# Exploring an antibody interface with a D-dopachrome decarboxylase-B-like protein

The starting design is an antibody Fv whose loops rest against helices and neighbouring loops of the D-dopachrome decarboxylase-B-like protein from Haliotis.

Starting design: VH: QVQLVQSGAEVKKPGESVKVSCKASGYKFTTHFMHWVRQAPGQGLEWMGWILPLTGTTQYNEKFKGRVTITADKSTSTAYMELSSLRSEDTAVYYCARGRAGKFYWGQGTTVTVSS VL: DIQMTQSPSSLSASVGDRVTITCKASQNIDEGLAWYQQKPGKAPKLLISSLYGLESGVPSRFSGSGSGTDFTLTISSLQPEDFATYFCQQNLGEPYTFGQGTKVEIK

Target: MPLCLLYTNLKDTEVPGDLEVTLAETIAKALGKPMQKMNVTIQSGLRMYRLESTAPTCFLQIHSIDVFDKERNPTYTQPIIDVLKNALNIDGNRIVIQYLPIHLHDVGLEKPS

In silico complex, binder last:
Amino acid sequence: MPLCLLYTNLKDTEVPGDLEVTLAETIAKALGKPMQKMNVTIQSGLRMYRLESTAPTCFLQIHSIDVFDKERNPTYTQPIIDVLKNALNIDGNRIVIQYLPIHLHDVGLEKPS
Amino acid sequence: QVQLVQSGAEVKKPGESVKVSCKASGYKFTTHFMHWVRQAPGQGLEWMGWILPLTGTTQYNEKFKGRVTITADKSTSTAYMELSSLRSEDTAVYYCARGRAGKFYWGQGTTVTVSS
Amino acid sequence: DIQMTQSPSSLSASVGDRVTITCKASQNIDEGLAWYQQKPGKAPKLLISSLYGLESGVPSRFSGSGSGTDFTLTISSLQPEDFATYFCQQNLGEPYTFGQGTKVEIK
């Protein structure tokens, strides 16, 4: 179950209204996860500082089970950067992705009946 | 009113190329994946690939082995599919389809006939 | 590649009949399945997705069931406009694949 959190100092009006869906689809394709298991939250209008600047930036955290390691993580990065760069009109050097491995037991869900 | 309007029917000879257009309206063209699917006469549907117009990123069905090229023109909200080195078995109806969350919404189709 | 196998390939039925079409995936696709209707000379039309249910404007006589590898499309009382070919599609992974189709004809 991928849990994704996008943080940006862009105003809400500067974030495309359906980016959470496009980003979910992009991450799902990259990780090989089904869309029904994707979760994306966007927080805009934040105070952010990066590389000696408060210019437009974003930071994406992706929590997921069994998809992150040293070999695979680099293969995910560019497709996701391309979406964020073009959707938010931010330079690629102002975008950071954090891959956060989690275990099944780190996720609490209501049990299926 | 969401619409996908494709270019007209084509007749081609083996070895030629075909380029089918798909003009989109009524939705955010750049943020939705555009798929291409074909259907040979009396046969099932075969996924060819997609483009995300926002980024220009594409993915292709390996079956077409570099013969297919999918592009998008954001300024005209138009996607294109080009199939090269045509063979008689490429005779089919070619569909563009707007993809969202695993669901396809189809254009009217373009008949491509490849005859010797 | 995930193969999708439909049964039957064709069937003959009368108006008012209950029609059942099955679709089997070669591997677990969870709920990643959609059903399409296609009339001759027309593009496929989305009827049902397992995840989202019945598409807007589709009559309630259409229903879908199943998960994992075995899926069923049911038409509870066949109407004249329902004579068409029906396709299942898996949307879990690329290449996206379709069943071979089931043609529903007038008896």
């Amino acid at each position: 179950m991928p849990l994704c959190l996008l943080y940006t100092n862009l105003k809400d009006t500067e974030v495309p209204g359906d980016l959470e869906v496009t980003l979910a689809e992009t991450i799902a394709k990259a990780l090989g996860k089904p869309m029904q298991k994707m979760n994306v939250t966007i927080q805009s209008g934040l105070r952010m500082y990066r590389l000696e600047s408060t210019a437009p930036t974003c930071f994406l955290q992706i929590h997921s089970i069994d998809v992150f390691d040293k070999e695979r993580n680099p293969t995910y990065t560019q497709p996701i950067i391309d979406v964020l760069k073009n959707a938010l009109n931010i330079d690629g050097n102002r975008i950071v992705i954090q891959y956060l491995p989690i275990h099944l037991h780190d996720v609490g869900l209501e049990k299926p009946s | 009113q969401v619409q996908l309007v494709q270019s007209g029917a084509e007749v081609k000879k083996p070895g030629e190329s075909v380029k089918v257009s798909c003009k989109a309206s009524g939705y955010k063209f750049t943020t939705h994946f555009m798929h291409w699917v074909r259907q040979a006469p009396g046969q099932g549907l075969e996924w060819m690939g997609w483009i995300l117009p926002l980024t220009g990123t594409t993915q292709y069905n390996e079956k077409f082995k570099g013969r297919v090229t999918i592009t998008a023109d954001k300024s005209t909200s138009t996607a294109y599919m080009e199939l090269s080195s045509l063979r008689s078995e490429d005779t089919a109806v070619y569909y563009c389809a707007r993809g969202r969350a695993g669901k396809f919404y189809w254009g009217q189709g373009t008949t491509v006939t490849v005859s010797s | 590649d995930i193969q999708m196998t439909q049964s039957p390939s064709s069937l003959s039925a009368s108006v008012g009949d209950r029609v059942t079409i099955t679709c089997k995936a070669s591997q677990n696709i969870d709920e990643g399945l959609a059903w399409y209707q296609q009339k001759p000379g027309k593009a496929p039309k989305l009827l049902i997705s397992s995840l989202y249910g019945l598409e807007s404007g589709v009559p309630s006589r259409f229903s879908g069931s199943g998960s994992g590898t075995d899926f069923t499309l049911t038409i509870s009382s066949l109407q004249p406009e329902d004579f068409a070919t029906y396709f299942c599609q898996q949307n879990l992974g690329e290449p996206y694949t379709f069943g071979q189709g089931t043609k529903v004809e007038i008896k």

HC and LC mark the antibody's heavy and light chains, each numbered sequentially. The HC loops meet the target from D18 to K29 and from D82 to A87, while the LC reaches target K29, P34 and Q36. All structures and effects on binding here are a prediction model's estimates, not measurements.

## HC T55F

HC T55 rests against target D82 and V83. What happens with phenylalanine there? Predicted affinity is far lower, and no reliable pose emerges. The ring is probably too bulky to sit beside this helix.

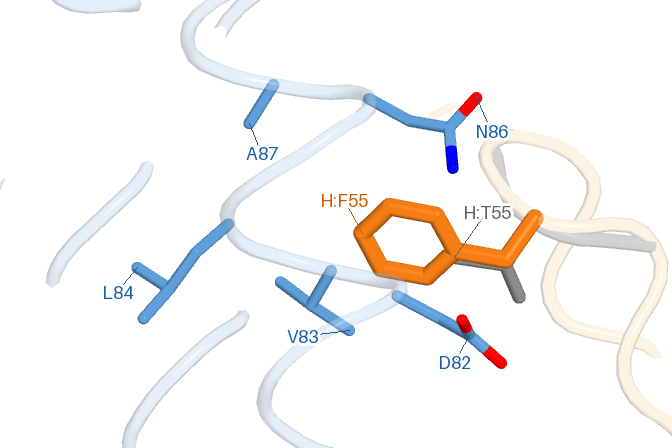
HC T55F laid onto the earlier pose, with the old side chain gray, the new one orange and target residues, including D82 and V83, blue. Dashes in these pictures mark polar contacts in a single prediction; the text counts only contacts that most of the models share.

## HC L54E

HC L54 lies against target V83, N86 and A87. How does glutamate fare in its place? The modelled interaction gets much weaker, leaving the antibody's placement uncertain. Burying a charge against this largely nonpolar patch is likely costly.

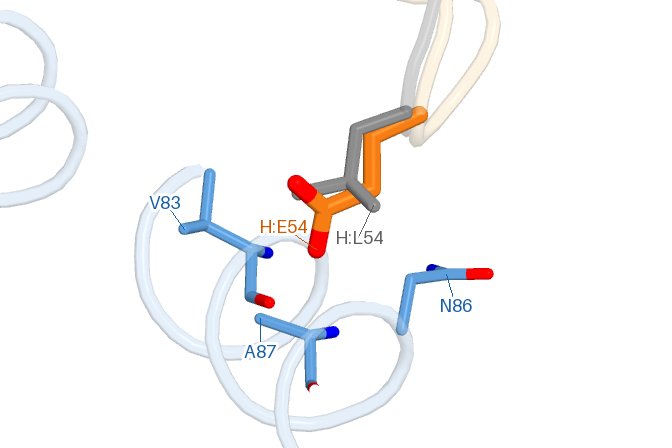
HC L54E overlaid on the earlier pose, with target V83, N86 and A87.

## HC L54I

What if HC L54 meets that same patch as its isomer, isoleucine? The result is a predicted loss. Isoleucine still touches target N86 and A87 but misses V83, suggesting that shape matters here as well as hydrophobicity.

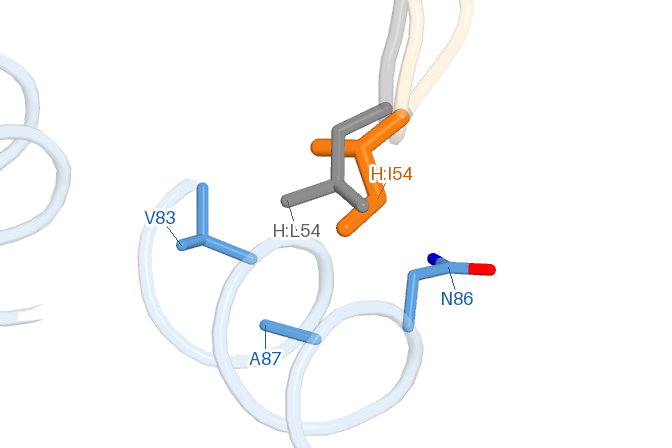
HC L54I beside target V83, N86 and A87.

## HC L52R

HC L52 leans on target T22. What does arginine do here? This variant is predicted to bind far more weakly and has no dependable pose. A long, charged side chain may not suit a space fitted to leucine.

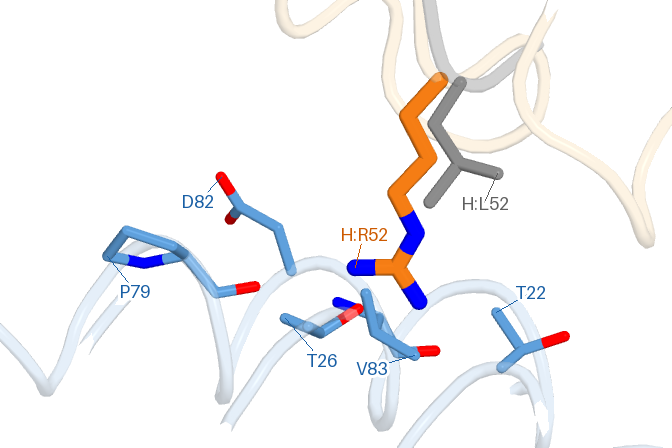
HC L52R laid onto the earlier pose, near target T22, T26 and V83.

## HC L52G

And if glycine replaces HC L52, removing the side chain that meets target T22? The predicted loss is again large, with no trustworthy arrangement. Together, the two variants suggest a need for moderate nonpolar bulk.

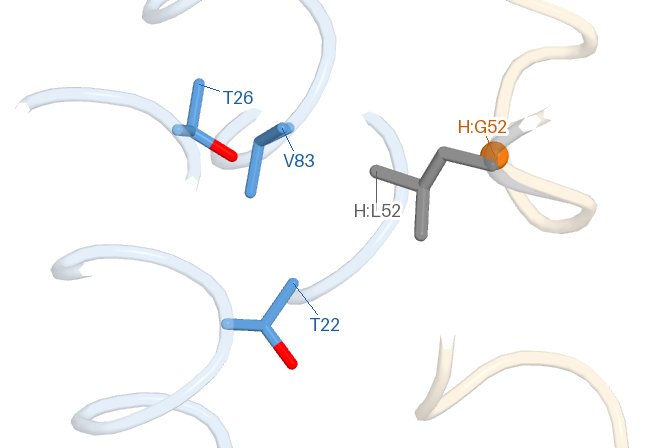
HC L52G overlaid on the earlier pose, with target T22, T26 and V83.

## HC G99S

HC G99 only grazes target E25. How does serine compare? It is inferior by the score. Serine likewise just brushes E25, so the contacts do not explain the drop.

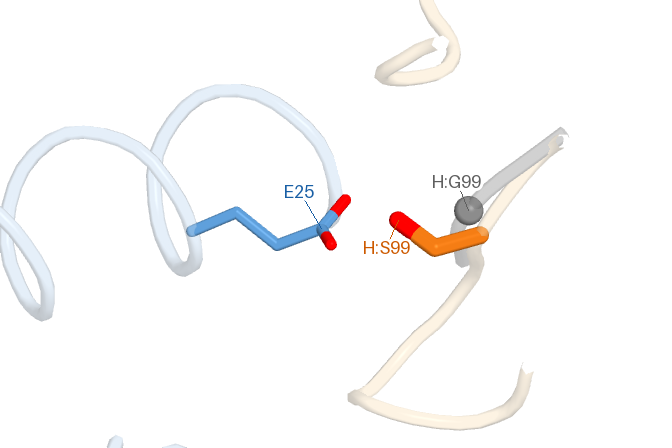
HC G99S beside target E25.

## HC F33R

The ring of HC F33 lies against target E25 and K29. What comes of offering this charged pair an arginine? Predicted affinity is much lower, and the pose is unresolved. Lost ring packing and repulsion from K29 could both contribute.

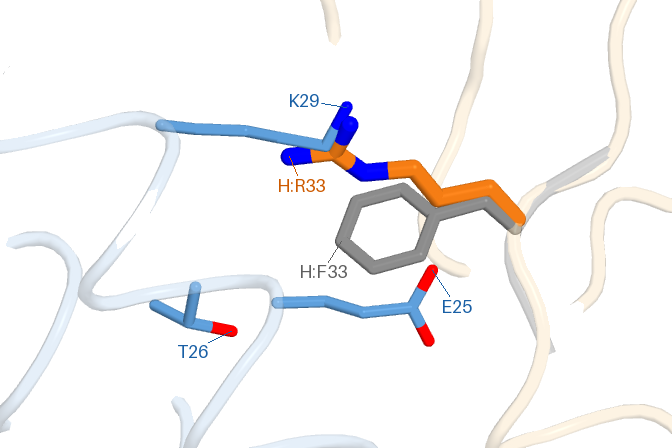
HC F33R laid onto the earlier pose, with target E25, T26 and K29.

## HC T55W

Back at HC T55, next to target D82 and V83, what does tryptophan bring? It brings a large predicted loss and no credible placement. As with phenylalanine, crowding is the likely cause.

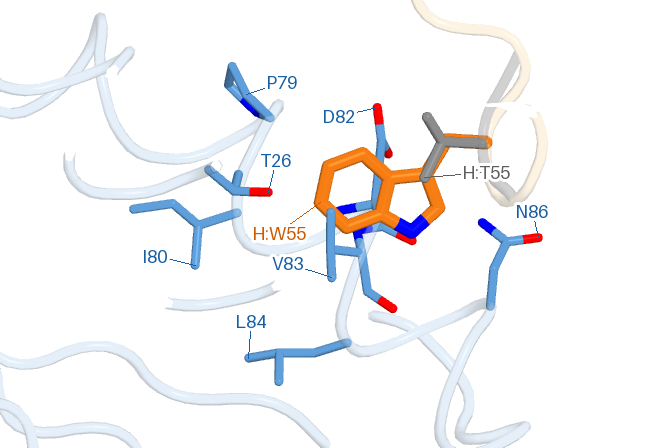
HC T55W overlaid on the earlier pose, near target D82, V83 and N86.

## HC K28R

HC K28 makes only glancing contact with target G17 and D18. Does exchanging one positive side chain for another matter? The modelled interaction gets stronger, making this the best design so far, and the change is carried forward. Arginine forms a salt bridge with D18, perhaps because its broad guanidinium group reaches the carboxylate more readily.

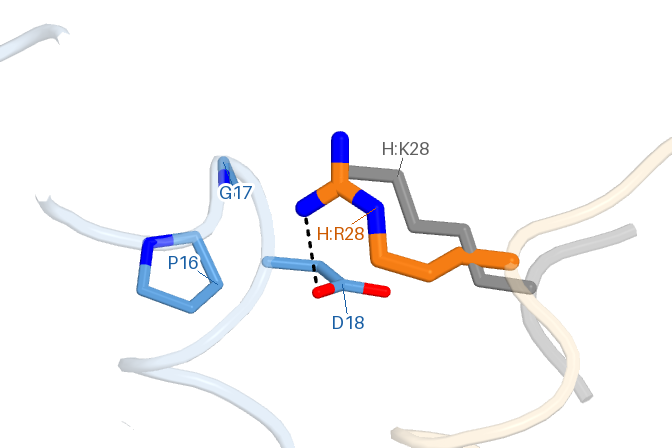
HC K28R with target P16, G17 and D18.

## HC G99E

What happens when HC G99, just within reach of target E25, becomes glutamate? Predicted affinity is higher, and this change joins HC K28R in the best design so far.

The glutamate forms a salt bridge with target K29, which apparently outweighs the nearby negative charge of E25 and is something serine cannot offer. Elsewhere, LC L92 gains contact with target K33, while LC E94 loses its bridge to K29 and LC L51 leaves target Q36.

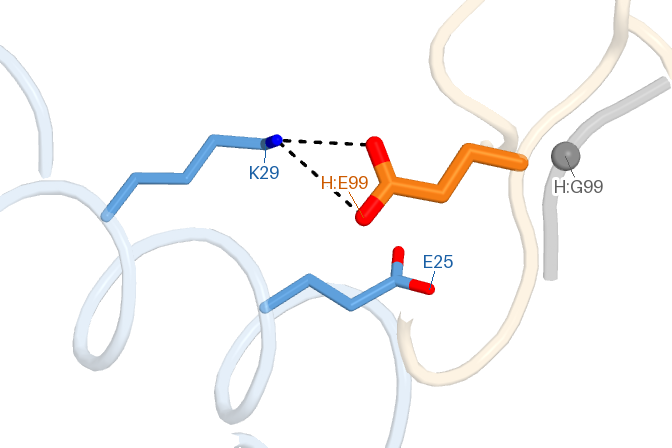
HC G99E with target E25 and K29.

## LC G32S

LC G32 skims target P34. What does serine do there? Predicted affinity is essentially unchanged, and the change is not kept. Serine only brushes target P34 and Q36, probably too lightly to matter.

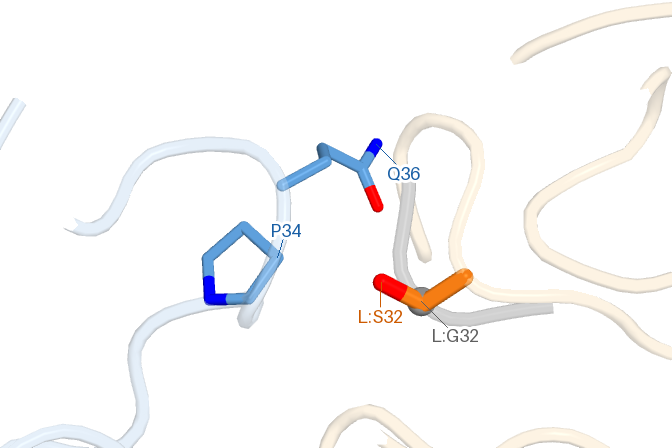
LC G32S beside target P34 and Q36.

## HC G102R

HC G102 has little contact with its target neighbours, E25 and M35. How does a long arginine fare? The variant is predicted to bind more weakly. Arginine hydrogen-bonds to the backbone of target A28 and K33 and rests on M35, but it also approaches the positive K29. That repulsion, or the loss of glycine's flexibility, may outweigh the added contacts.

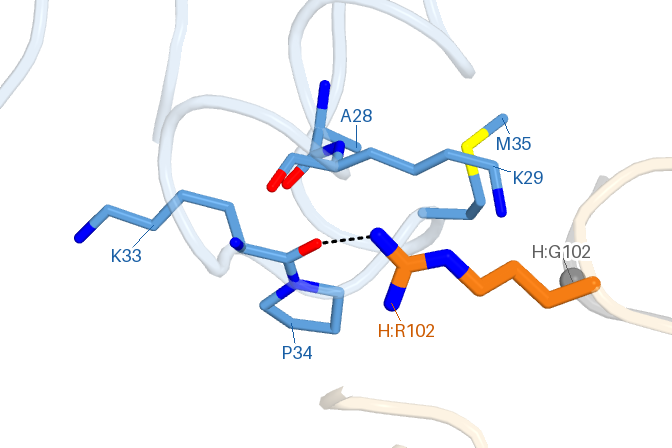
HC G102R among target A28, K29, K33 and M35.

## LC Y96R

LC Y96 hydrogen-bonds to target K29. What follows if it becomes arginine? The modelled interaction gets weaker. A like charge now sits beside K29 in place of the hydrogen bond, a plausible cause.

Other contacts shift too: HC R28 and HC T31 let go of target D18, HC H32 engages it instead, and LC L51 returns to target Q36.

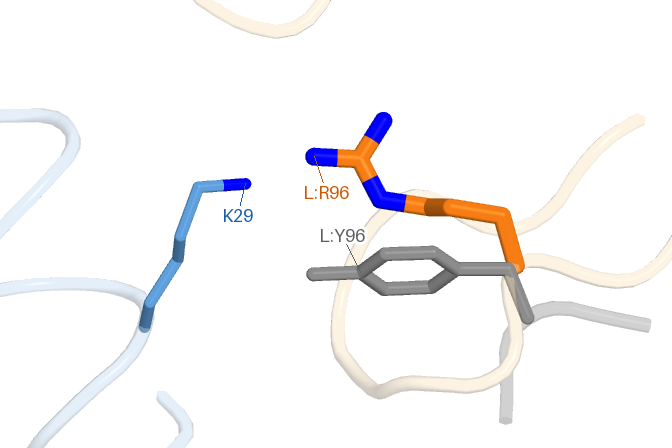
LC Y96R beside target K29.

## HC L54Y

HC L54 still sits on target V83, N86 and A87. How does tyrosine compare? It is far inferior by the score. Tyrosine keeps A87 and reaches target T22 but loses V83 and N86. All the replacements here point to a patch that fits leucine's shape and nonpolar character.

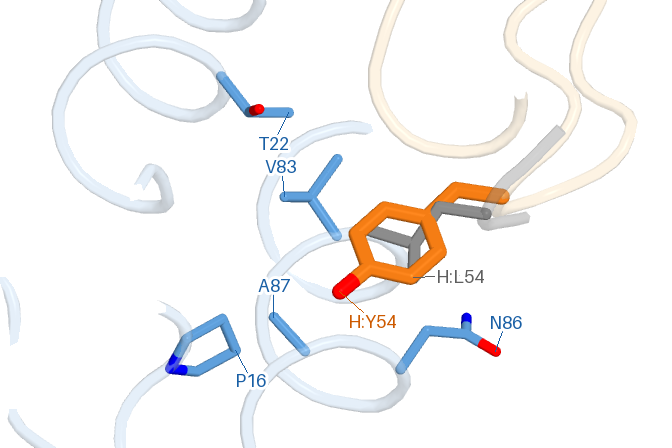
HC L54Y with target T22, V83, N86 and A87.

## LC S50Y

LC S50 touches target Q36. Does a much larger tyrosine make a difference? The modelled interaction stays about level, so serine remains. Tyrosine touches the same Q36, suggesting that there is room here but little to gain from filling it.

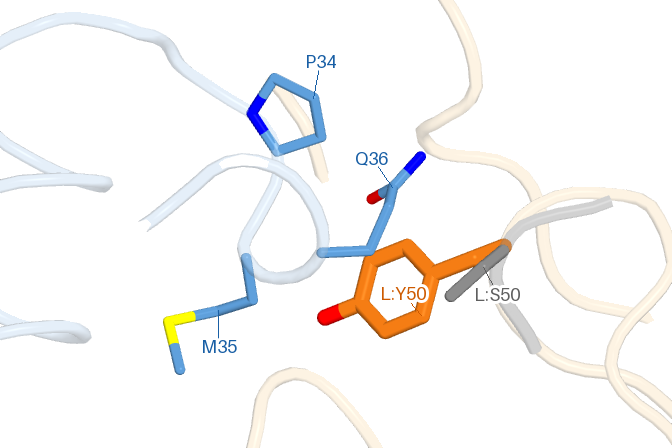
LC S50Y near target P34, M35 and Q36.

## HC W50D

HC W50 presses against target K29. What if aspartate offers that lysine an opposite charge instead? Predicted affinity is far lower, with no convincing pose. The short acid probably cannot replace the broad packing surface of tryptophan.

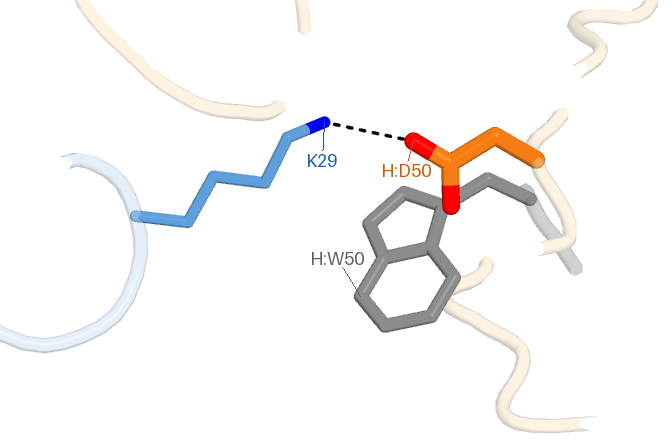
HC W50D laid onto the earlier pose, beside target K29.

## HC T31K

HC T31 nestles against target D18 and T22, hydrogen-bonding to D18 and, through backbone, to T22. What does lysine do so close to the acidic D18? It causes a large predicted loss. Lysine keeps the backbone bond and touches target P16, but the D18 contacts disappear, including the salt bridge from HC R28. The compact threonine seems to hold this local network together.

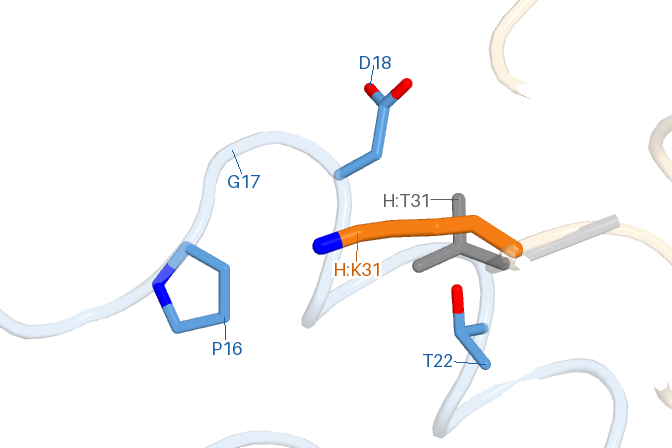
HC T31K with target P16, D18 and T22.

## The final design and what this target wants

The best design overall carries HC K28R and HC G99E. It is predicted to bind far more tightly than the start, with a confidently modelled interface.

Final design: VH: QVQLVQSGAEVKKPGESVKVSCKASGYRFTTHFMHWVRQAPGQGLEWMGWILPLTGTTQYNEKFKGRVTITADKSTSTAYMELSSLRSEDTAVYYCARERAGKFYWGQGTTVTVSS VL: DIQMTQSPSSLSASVGDRVTITCKASQNIDEGLAWYQQKPGKAPKLLISSLYGLESGVPSRFSGSGSGTDFTLTISSLQPEDFATYFCQQNLGEPYTFGQGTKVEIK

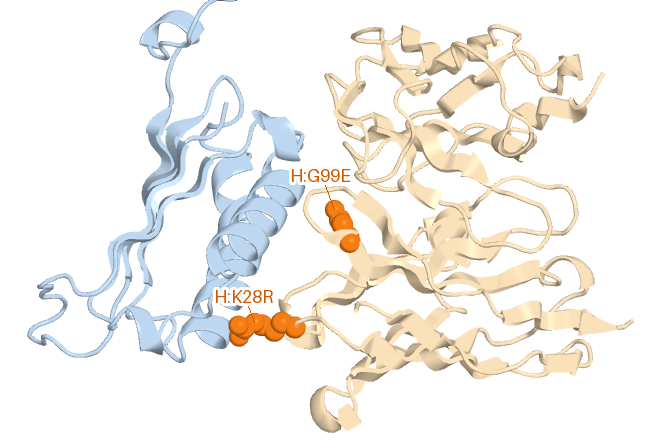
The final complex, with the target pale blue, the antibody pale orange and the side chains of HC K28R and HC G99E as orange spheres.

The predictions favor a binder organized around target D18, K29 and the patch at V83, N86 and A87. For D18, they favor arginine at HC 28, alongside the salt bridge from HC R100 and the small hydrogen-bonding HC T31. For K29, they favor glutamate at HC 99, aromatic packing from HC F33 and HC W50, and a hydrogen bond from LC Y96. For the patch, they favor leucine at HC 54 and a small residue such as threonine at HC 55. Leucine is also preferred at nearby HC 52, though it is not among the final design's main contacts.

The predictions disfavor positive charges near target K29, large rings at HC 54 or HC 55, a long lysine at HC 31, and trading hydrophobic packing residues for charged ones or glycine. LC 32 and LC 50 tolerate the changes tried, with no predicted gain.